# Side-chain swaps in an antibody Fv against a Hymenobacter outer membrane protein

The target, a Hymenobacter outer membrane protein or possibly one domain of it: MAEVLALLRQNPQLRLAVQGHTDNVGTAARNQQLSDDRASAVVTELTQAGIAAGRLQTAGFGQTKPLADNSTEEGRAKNRRVELVKL

The starting antibody Fv, heavy and light variable domains: VH: QVQLQESGPGLVKPSETLSVTCTVSGGSISSVFYEWGWIRQPPGKGLEWIGSIDPRGSTDYNPSLKSRVTISVDTSKNQFSLKLSSVTAADTAVYYCARETRTVDPESLRFIQLYIDHWGQGTLVTVSS VL: DIQMTQSPSTLSASVGDSVTITCRASQSIDNGLAWYQQKPGKAPKLLIYKASTLDSGVPSRFSGSGSGTEFTLTISSLQPDDFATYYCQQYYSLPYTFGQGTKLEIK

The site spans two target helices, carrying Glu3 and Val4 and Leu34 to Val42, and the stretch from Glu73 to Leu84, which ends in a strand. Heavy CDR-H3 pairs with that strand through backbone hydrogen bonds, while CDR-H1 and CDR-H2 reach the area around Arg38 and Arg80. Binder residues are always labelled heavy or light, and unlabelled residues are the target's. Numbering runs sequentially along each chain, not by an antibody scheme.

Every structure and binding effect here is a model's plausible guess, not a measurement. Each design is built on and compared with the reference, the best so far, which begins as the starting Fv. Swaps carry forward only when a design becomes the reference.

## 1. Heavy Arg102Phe + heavy Thr103Gly

Heavy Arg102 hydrogen-bonds to the Arg80 backbone, despite lying near the positive Arg38 and Arg80 side chains. Heavy Thr103 grazes Glu3. The prediction for Phe and Gly here: a worse binder. No reliable pose emerges, so reasons are tentative, but Phe has no side-chain hydrogen-bond donor and Gly may loosen the loop.

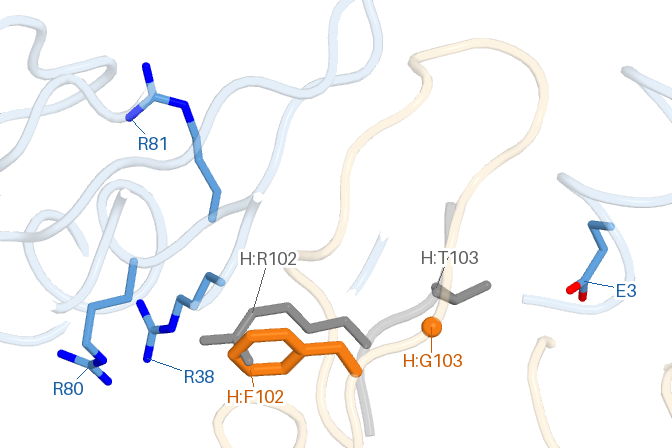
Heavy Arg102Phe + heavy Thr103Gly near Glu3, Arg38 and Arg80, with old side chains gray, new ones orange and target residues blue. Throughout, dashed lines are the polar contacts of just the one model drawn; the text counts only contacts that most of the models share.

## 2. Heavy Arg56Lys + heavy Thr103Leu

Heavy Arg56 forms a salt bridge with Asp23, hydrogen-bonds to Asn31 and rests against Arg30 and Leu34; heavy Thr103 is peripheral. These swaps are expected to weaken the complex. The pose is uncertain. Lys keeps the charge, so Arg's broad, hydrogen-bonding tip may be what matters.

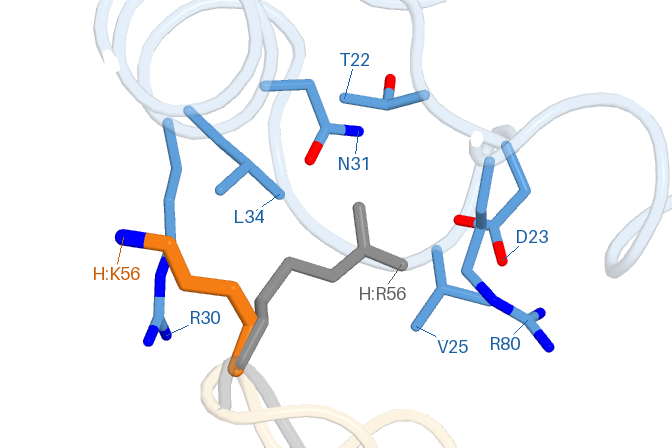
Heavy Arg56Lys, overlaid on the reference pose near Asp23, Asn31 and Leu34.

## 3. Heavy Leu109Phe + light Tyr49Phe

Heavy Leu109 meets Leu84 through both backbone and side chain, while light Tyr49 has no lasting contact. Relative to the reference, the pair weakens the predicted association. The model cannot place the binder confidently; a rigid ring might disturb the strand pairing.

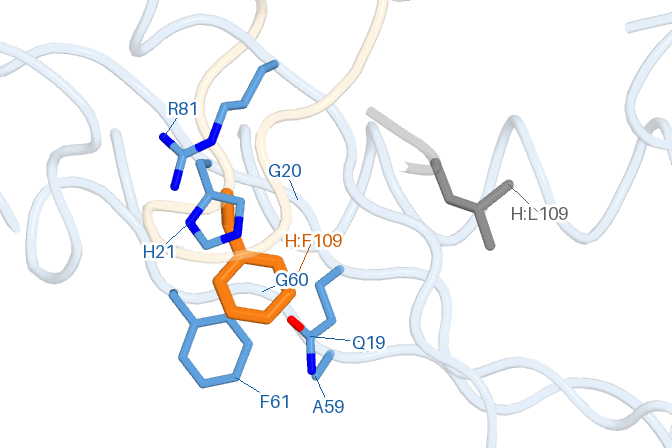
Heavy Leu109Phe, overlaid on the reference pose, with Gln19, His21, Phe61 and Arg81 drawn.

## 4. Heavy Arg56Asp + light Leu94Asp

Heavy Arg56 pairs with Asp23, and light Leu94 lies against Glu73 and Glu74. Carrying Asp at both positions, the binder is impaired in modelled binding. No dependable pose results, though each swap would put negative charge beside an acidic target residue.

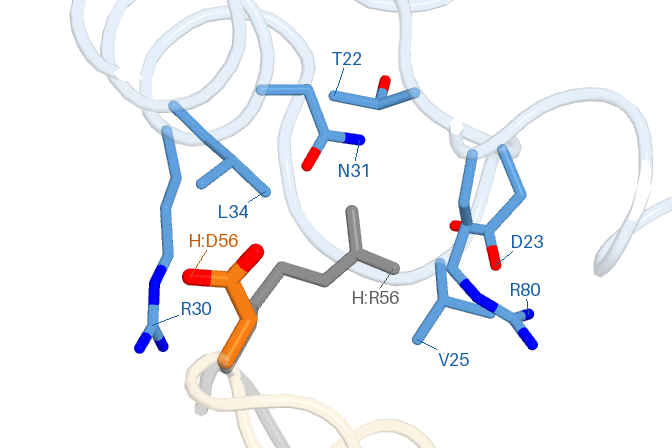
Heavy Arg56Asp, overlaid on the reference pose near Asp23, Arg30 and Arg80.

## 5. Heavy Phe111Ile + light Leu94Lys

Heavy Phe111 sits among Met1, Val4, Val82 and Leu84, its backbone bonded to Val82. Light Leu94 touches Glu73 and Glu74. According to the prediction, these swaps make the binder far worse at holding the target. The pose is unresolved. Ile, branched close to the backbone, may fit poorly, and offering Lys to the glutamates does not rescue the pair.

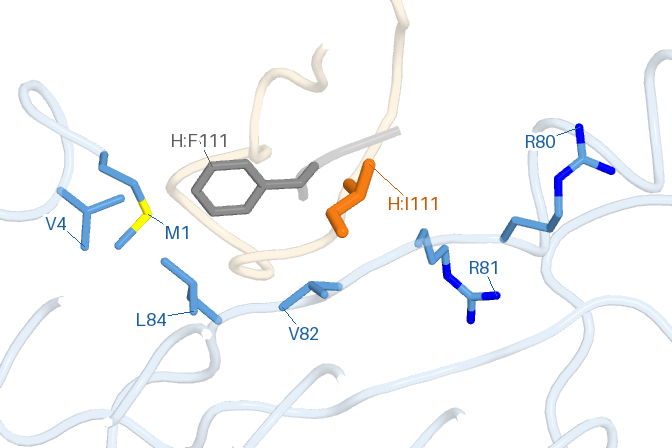
Heavy Phe111Ile, overlaid on the reference pose among Met1, Val4, Val82 and Leu84.

## 6. Heavy Arg56Gly + heavy Thr103Ala

Heavy Arg56 reaches Asp23, Asn31 and Leu34, whereas heavy Thr103 only brushes Glu3. In silico, shrinking both should lower affinity. There is no trustworthy pose, but losing the entire Arg side chain seems the likelier cost.

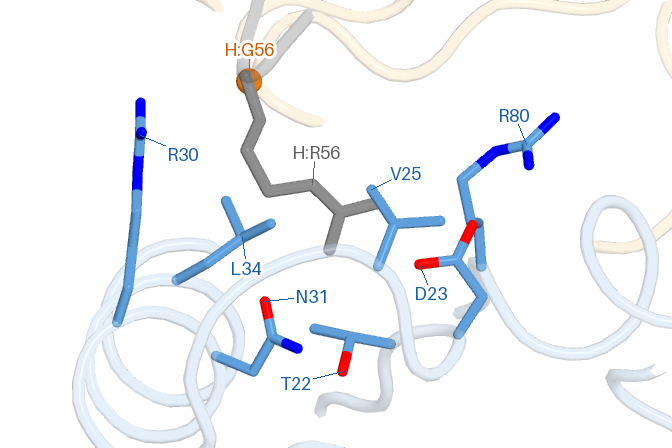
Heavy Arg56Gly, overlaid on the reference pose near Asp23, Asn31 and Leu34.

## 7. Heavy Arg56His + heavy Leu109Arg

These swaps replace heavy Arg56, partner of Asp23, and heavy Leu109, partner of Leu84. The computed result: a worse binder, with no settled pose. His is shorter than Arg and mostly neutral, and the new Arg brings charge to a hydrophobic contact; either could hurt.

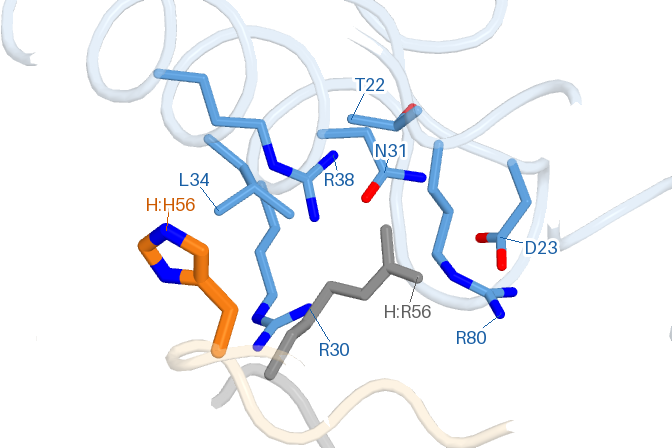
Heavy Arg56His with Asp23, Asn31, Leu34 and Arg38.

## 8. Heavy Ser58Ala + heavy Ile112Thr

Heavy Ser58 hydrogen-bonds to Asp23 and Arg80, and heavy Ile112 leans on Lys78 and Arg81. Together the swaps are expected to weaken the complex. Placement is uncertain, but Ala lacks the hydroxyl, and Thr offers less hydrocarbon to the long stems of Lys and Arg.

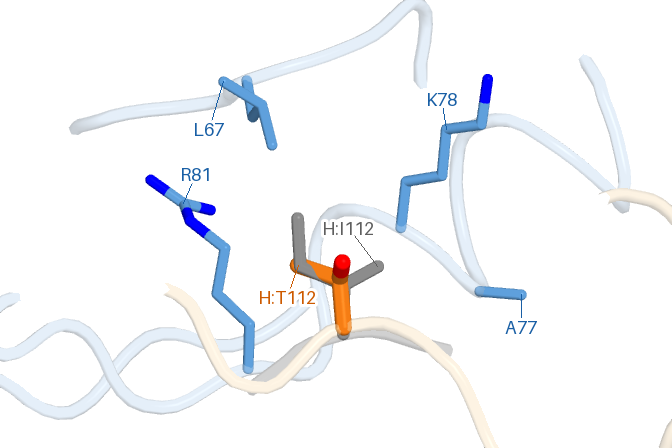
Heavy Ile112Thr with Leu67, Ala77, Lys78 and Arg81.

## 9. Heavy Phe111Gln + light Leu94Lys

Heavy Phe111 covers the hydrophobic patch around Val82, and light Leu94 borders Glu73 and Glu74. Against the reference, this pair greatly weakens the predicted association and leaves no credible pose. Polar Gln probably suits the patch badly, although light Leu94Lys, shared with design 5, could account for both large drops.

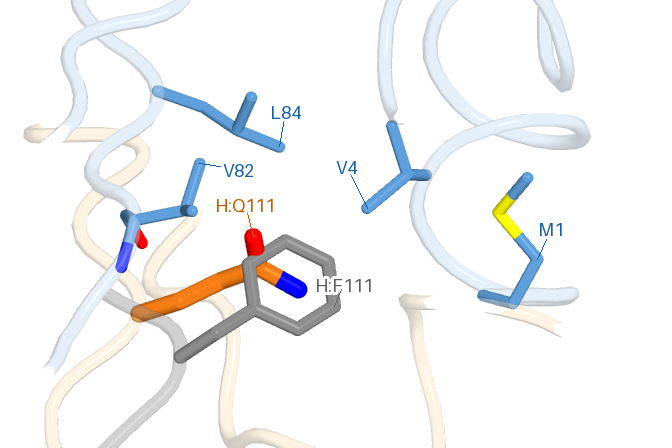
Heavy Phe111Gln among Met1, Val4, Val82 and Leu84.

## 10. Heavy Arg102Lys + light Tyr49Phe

Heavy Arg102 bonds to the Arg80 backbone; light Tyr49 makes no consistent contact. With these conservative swaps, the binder is impaired in predicted binding, and its pose is unclear. Lys may keep the local repulsion while missing Arg's hydrogen-bond geometry, but light Tyr49Phe, also in design 3, cannot be excluded.

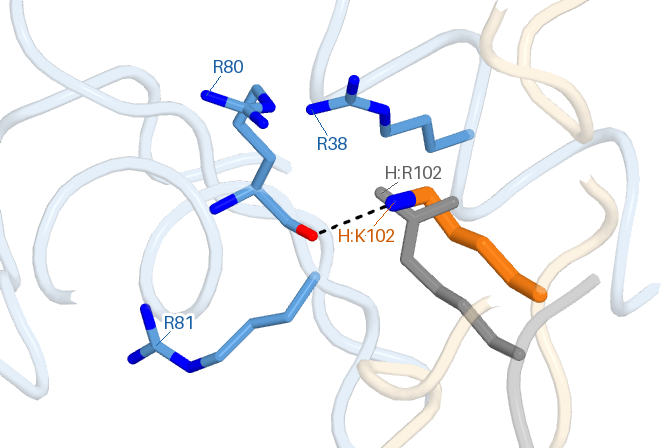
Heavy Arg102Lys beside Arg38, Arg80 and Arg81.

## 11. Heavy Thr59Lys + light Ser93Gln

Heavy Thr59 and light Ser93 just skim Glu73 and Glu74, respectively. The model predicts that lengthening both makes the binder worse at holding the target. It finds no convincing pose, and such marginal starting contacts do not explain the loss.

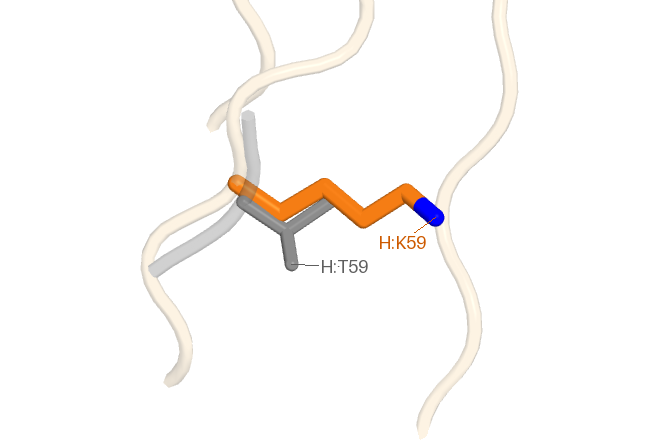
Heavy Thr59Lys, with no target residue near enough to draw.

## 12. Heavy Arg56His + heavy Phe111Val

Heavy Arg56 engages Asp23 and Asn31, while heavy Phe111 nestles against Val4, Val82 and Leu84. In silico, these swaps should lower affinity. The pose is again undetermined. His may lack the reach of Arg, and Val shares the early branching of Ile in design 5.

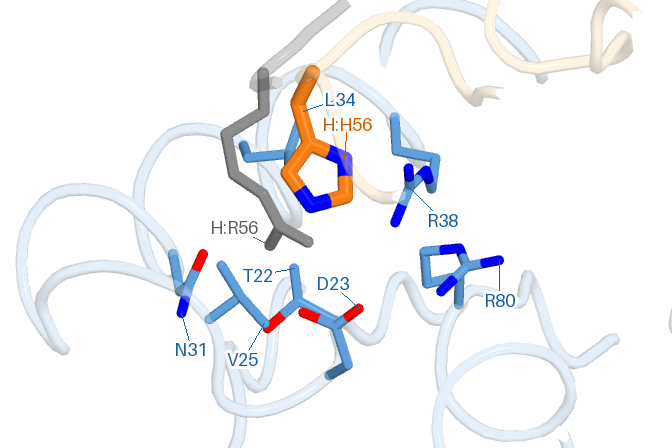
Heavy Arg56His near Asp23, Asn31, Leu34 and Arg80.

## 13. Heavy Val104Phe + heavy Phe111Leu

Heavy Val104 touches Glu3 and Val4, and heavy Phe111 touches Met1, Val4, Val82 and Leu84. The prediction: a far better binder, which becomes the reference.

Heavy Phe104 keeps Glu3 and Val4 and adds Leu7 and Leu84. Heavy Leu111 now touches only Val82, retaining the backbone bond. Elsewhere, heavy Phe33 gains Met1 and heavy Leu109 gains Lys86. The swaps look complementary: Leu may free room for a ring that spans helix and strand from a better position. Neither is tested alone.

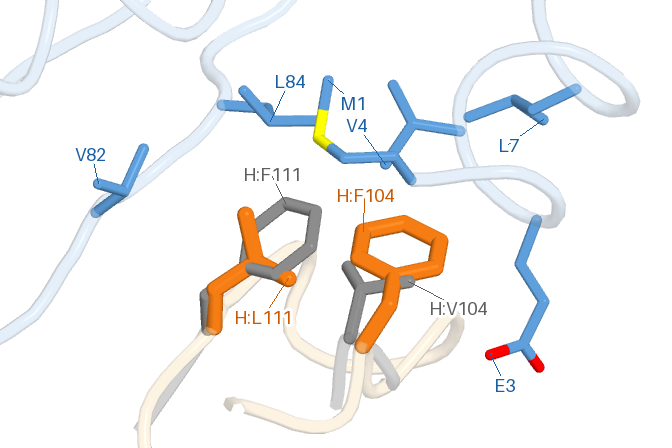
Heavy Val104Phe + heavy Phe111Leu with Val4, Leu7, Val82 and Leu84.

## 14. Heavy Ser58Gly + light Leu94Asp

In the current reference, heavy Ser58 hydrogen-bonds to Asp23 and light Leu94 rests on Glu73. The pair is expected to weaken the complex greatly.

Heavy Gly58 has no stable contact. Light Asp94 forms a salt bridge with Arg80 but sits against the like-charged Glu73. Heavy Glu35 switches from Arg80 to Arg38, heavy Lys66 loses its bridge to Glu73, and light Tyr92 picks up Lys78. The added acid seems to disrupt an existing charge network, so a new salt bridge need not be a net gain.

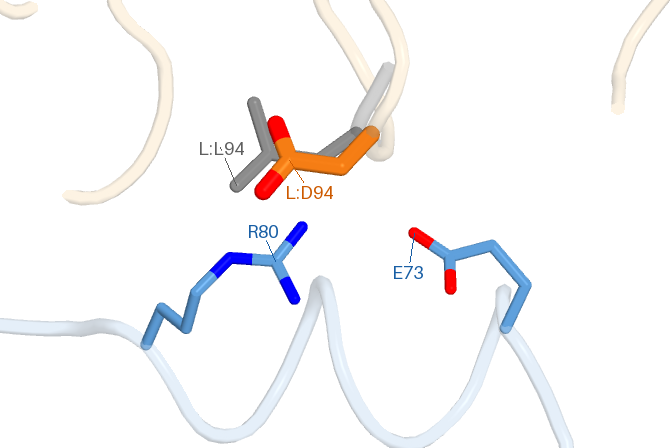
Light Leu94Asp beside Glu73 and Arg80, with the old binder overlaid on the new pose.

## 15. Heavy Phe104Leu + heavy Ile112Asp

Heavy Phe104 spans Glu3, Val4, Leu7 and Leu84, and heavy Ile112 lies along Lys78 and Arg81. Relative to the reference, these swaps sharply weaken the modelled association.

Heavy Leu104 retains only Glu3, with a backbone hydrogen bond. Heavy Asp112 hardly reaches Arg80 and Arg81 and forms no salt bridge. Heavy Thr103 gains a hydrogen bond to Glu3, while heavy Leu109 loses Lys86. Lost hydrophobic packing at both positions is the likely cost.

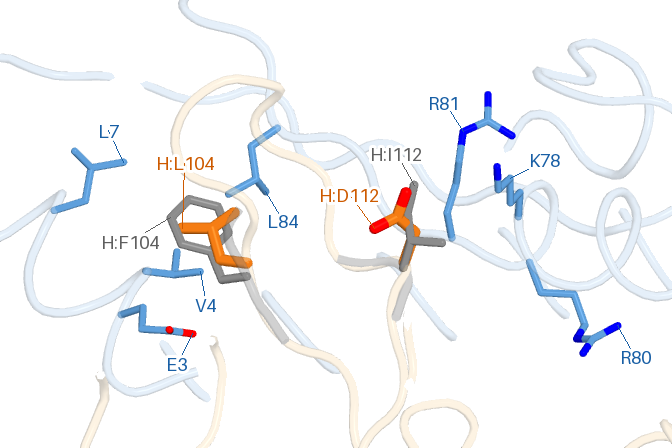
Heavy Phe104Leu + heavy Ile112Asp with Glu3, Leu7, Lys78, Arg81 and Leu84.

## 16. Heavy Phe33Leu + heavy Glu107Arg

Heavy Phe33 contacts Met1, Ala41, Val42 and Glu45; heavy Glu107 has no regular partner. Carrying both swaps, the binder is much improved in predicted binding and becomes the reference.

Heavy Leu33 touches Ala41 and Glu45, and heavy Arg107 still has no regular partner, so the contacts do not explain the gain. Leu may fit the helix more easily, or the charge reversal may act indirectly.

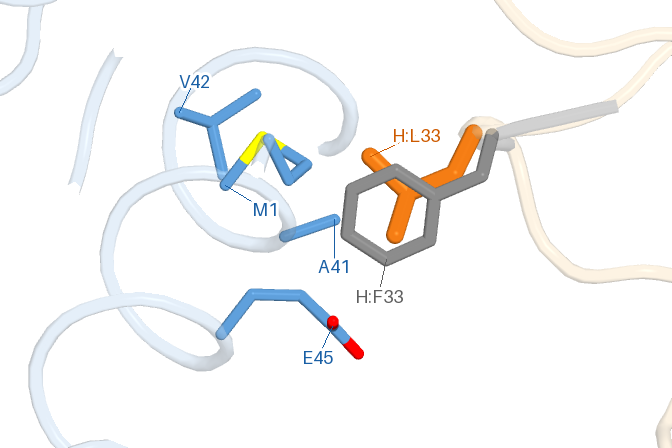
Heavy Phe33Leu against Met1, Ala41, Val42 and Glu45.

## 17. Heavy Asp54Gln + heavy Pro106Arg

By now heavy Asp54 only grazes Arg80, and heavy Pro106 makes no persistent contact. According to the prediction, these swaps make the binder better at holding the target, and this design becomes the reference.

Heavy Gln54 settles against Arg80 and heavy Arg106 against Leu7, so longer side chains plausibly help by closing gaps. Heavy Arg56 moves its salt bridge from Asp23 to Asp37 and gives up hydrogen bonds to Asn31 and the Val25 backbone. Its original partners are apparently replaceable.

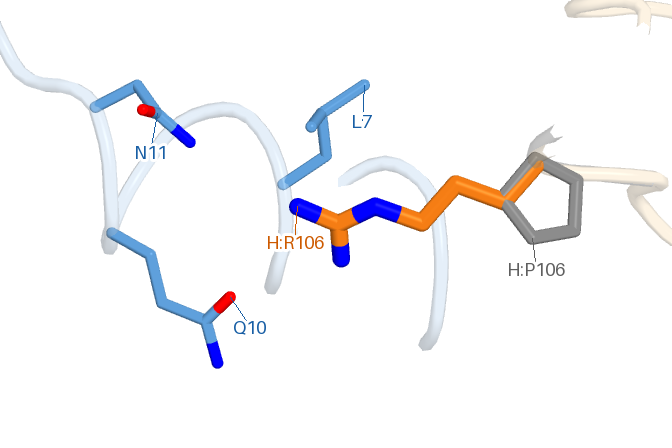
Heavy Pro106Arg near Leu7, Gln10 and Asn11.

## 18. Heavy Val32Ile + light Leu94Ser

Heavy Val32 fits against Leu34, Asp37 and Arg38, and light Leu94 against Glu73. In silico, these swaps should lower affinity substantially.

Heavy Ile32 keeps those contacts and adds Ala41, but light Ser94 loses touch with the target. The salt bridges from heavy Asp60 to Arg80 and heavy Lys66 to Glu73 also disappear. Light Leu94 may brace this charged region, though crowding by the larger Ile remains possible.

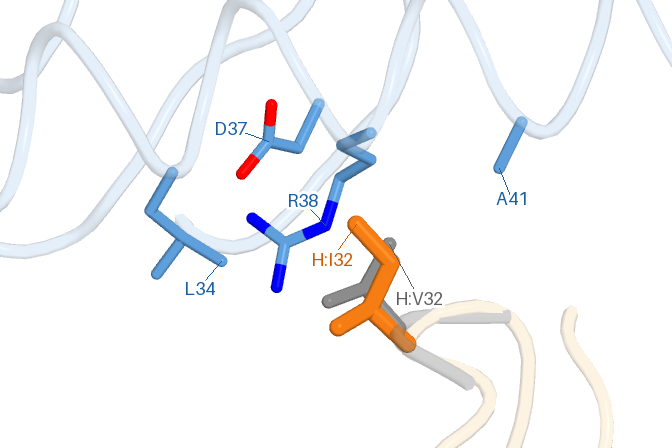
Heavy Val32Ile against Leu34, Asp37, Arg38 and Ala41.

## What this target wants from a binder

The best is design 17, predicted to bind far better than the start, with a confidently modelled interface. It carries heavy Phe33Leu + Asp54Gln + Val104Phe + Pro106Arg + Glu107Arg + Phe111Leu and an unchanged light chain.

Its sequence: VH: QVQLQESGPGLVKPSETLSVTCTVSGGSISSVLYEWGWIRQPPGKGLEWIGSIQPRGSTDYNPSLKSRVTISVDTSKNQFSLKLSSVTAADTAVYYCARETRTFDRRSLRLIQLYIDHWGQGTLVTVSS VL: DIQMTQSPSTLSASVGDSVTITCRASQSIDNGLAWYQQKPGKAPKLLIYKASTLDSGVPSRFSGSGSGTEFTLTISSLQPDDFATYYCQQYYSLPYTFGQGTKLEIK

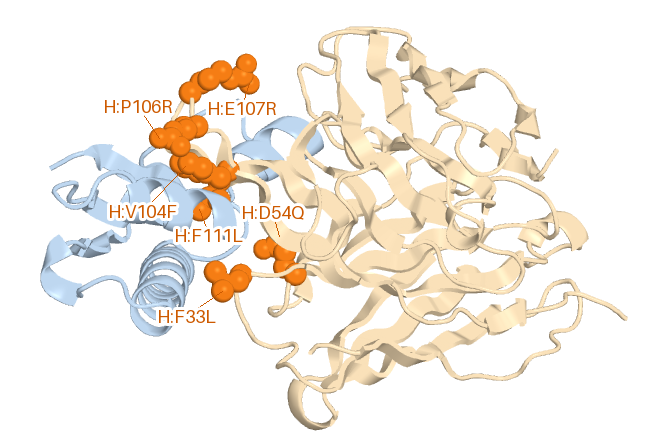
The final complex, target pale blue and binder pale orange, with side chains that differ from the start as orange spheres.

Because swaps come in pairs, advice on single positions is inference. The predictions favor a hydrophobic CDR-H3 paired with the target strand: heavy Leu109 and Leu111 bonded through the backbone to Leu84 and Val82, an aromatic ring at heavy 104 covering Val4, Leu7 and Leu84, and heavy Ile112 along Lys78 and Arg81. Heavy Val32 and Leu33 supply modest aliphatic side chains for the helix from Leu34 to Glu45. Long side chains at heavy 54 and 106 reach Arg80 and Leu7.

They also favor preserving the charge network: heavy Glu35 and Asp60 with Arg80, heavy Lys66 with Glu73, heavy Arg110 with Glu83, and light Lys50 with Glu3. Arg remains the preferred residue at heavy 56 and 102, as does Ser at heavy 58.

The swaps to avoid, on these predictions, are polar or charged replacements for light Leu94 or heavy Ile112, a smaller residue at heavy 104, and Ile, Val or Gln at heavy 111. Even beside charged target residues, the model tends to prefer snug hydrophobic packing to an added opposite charge.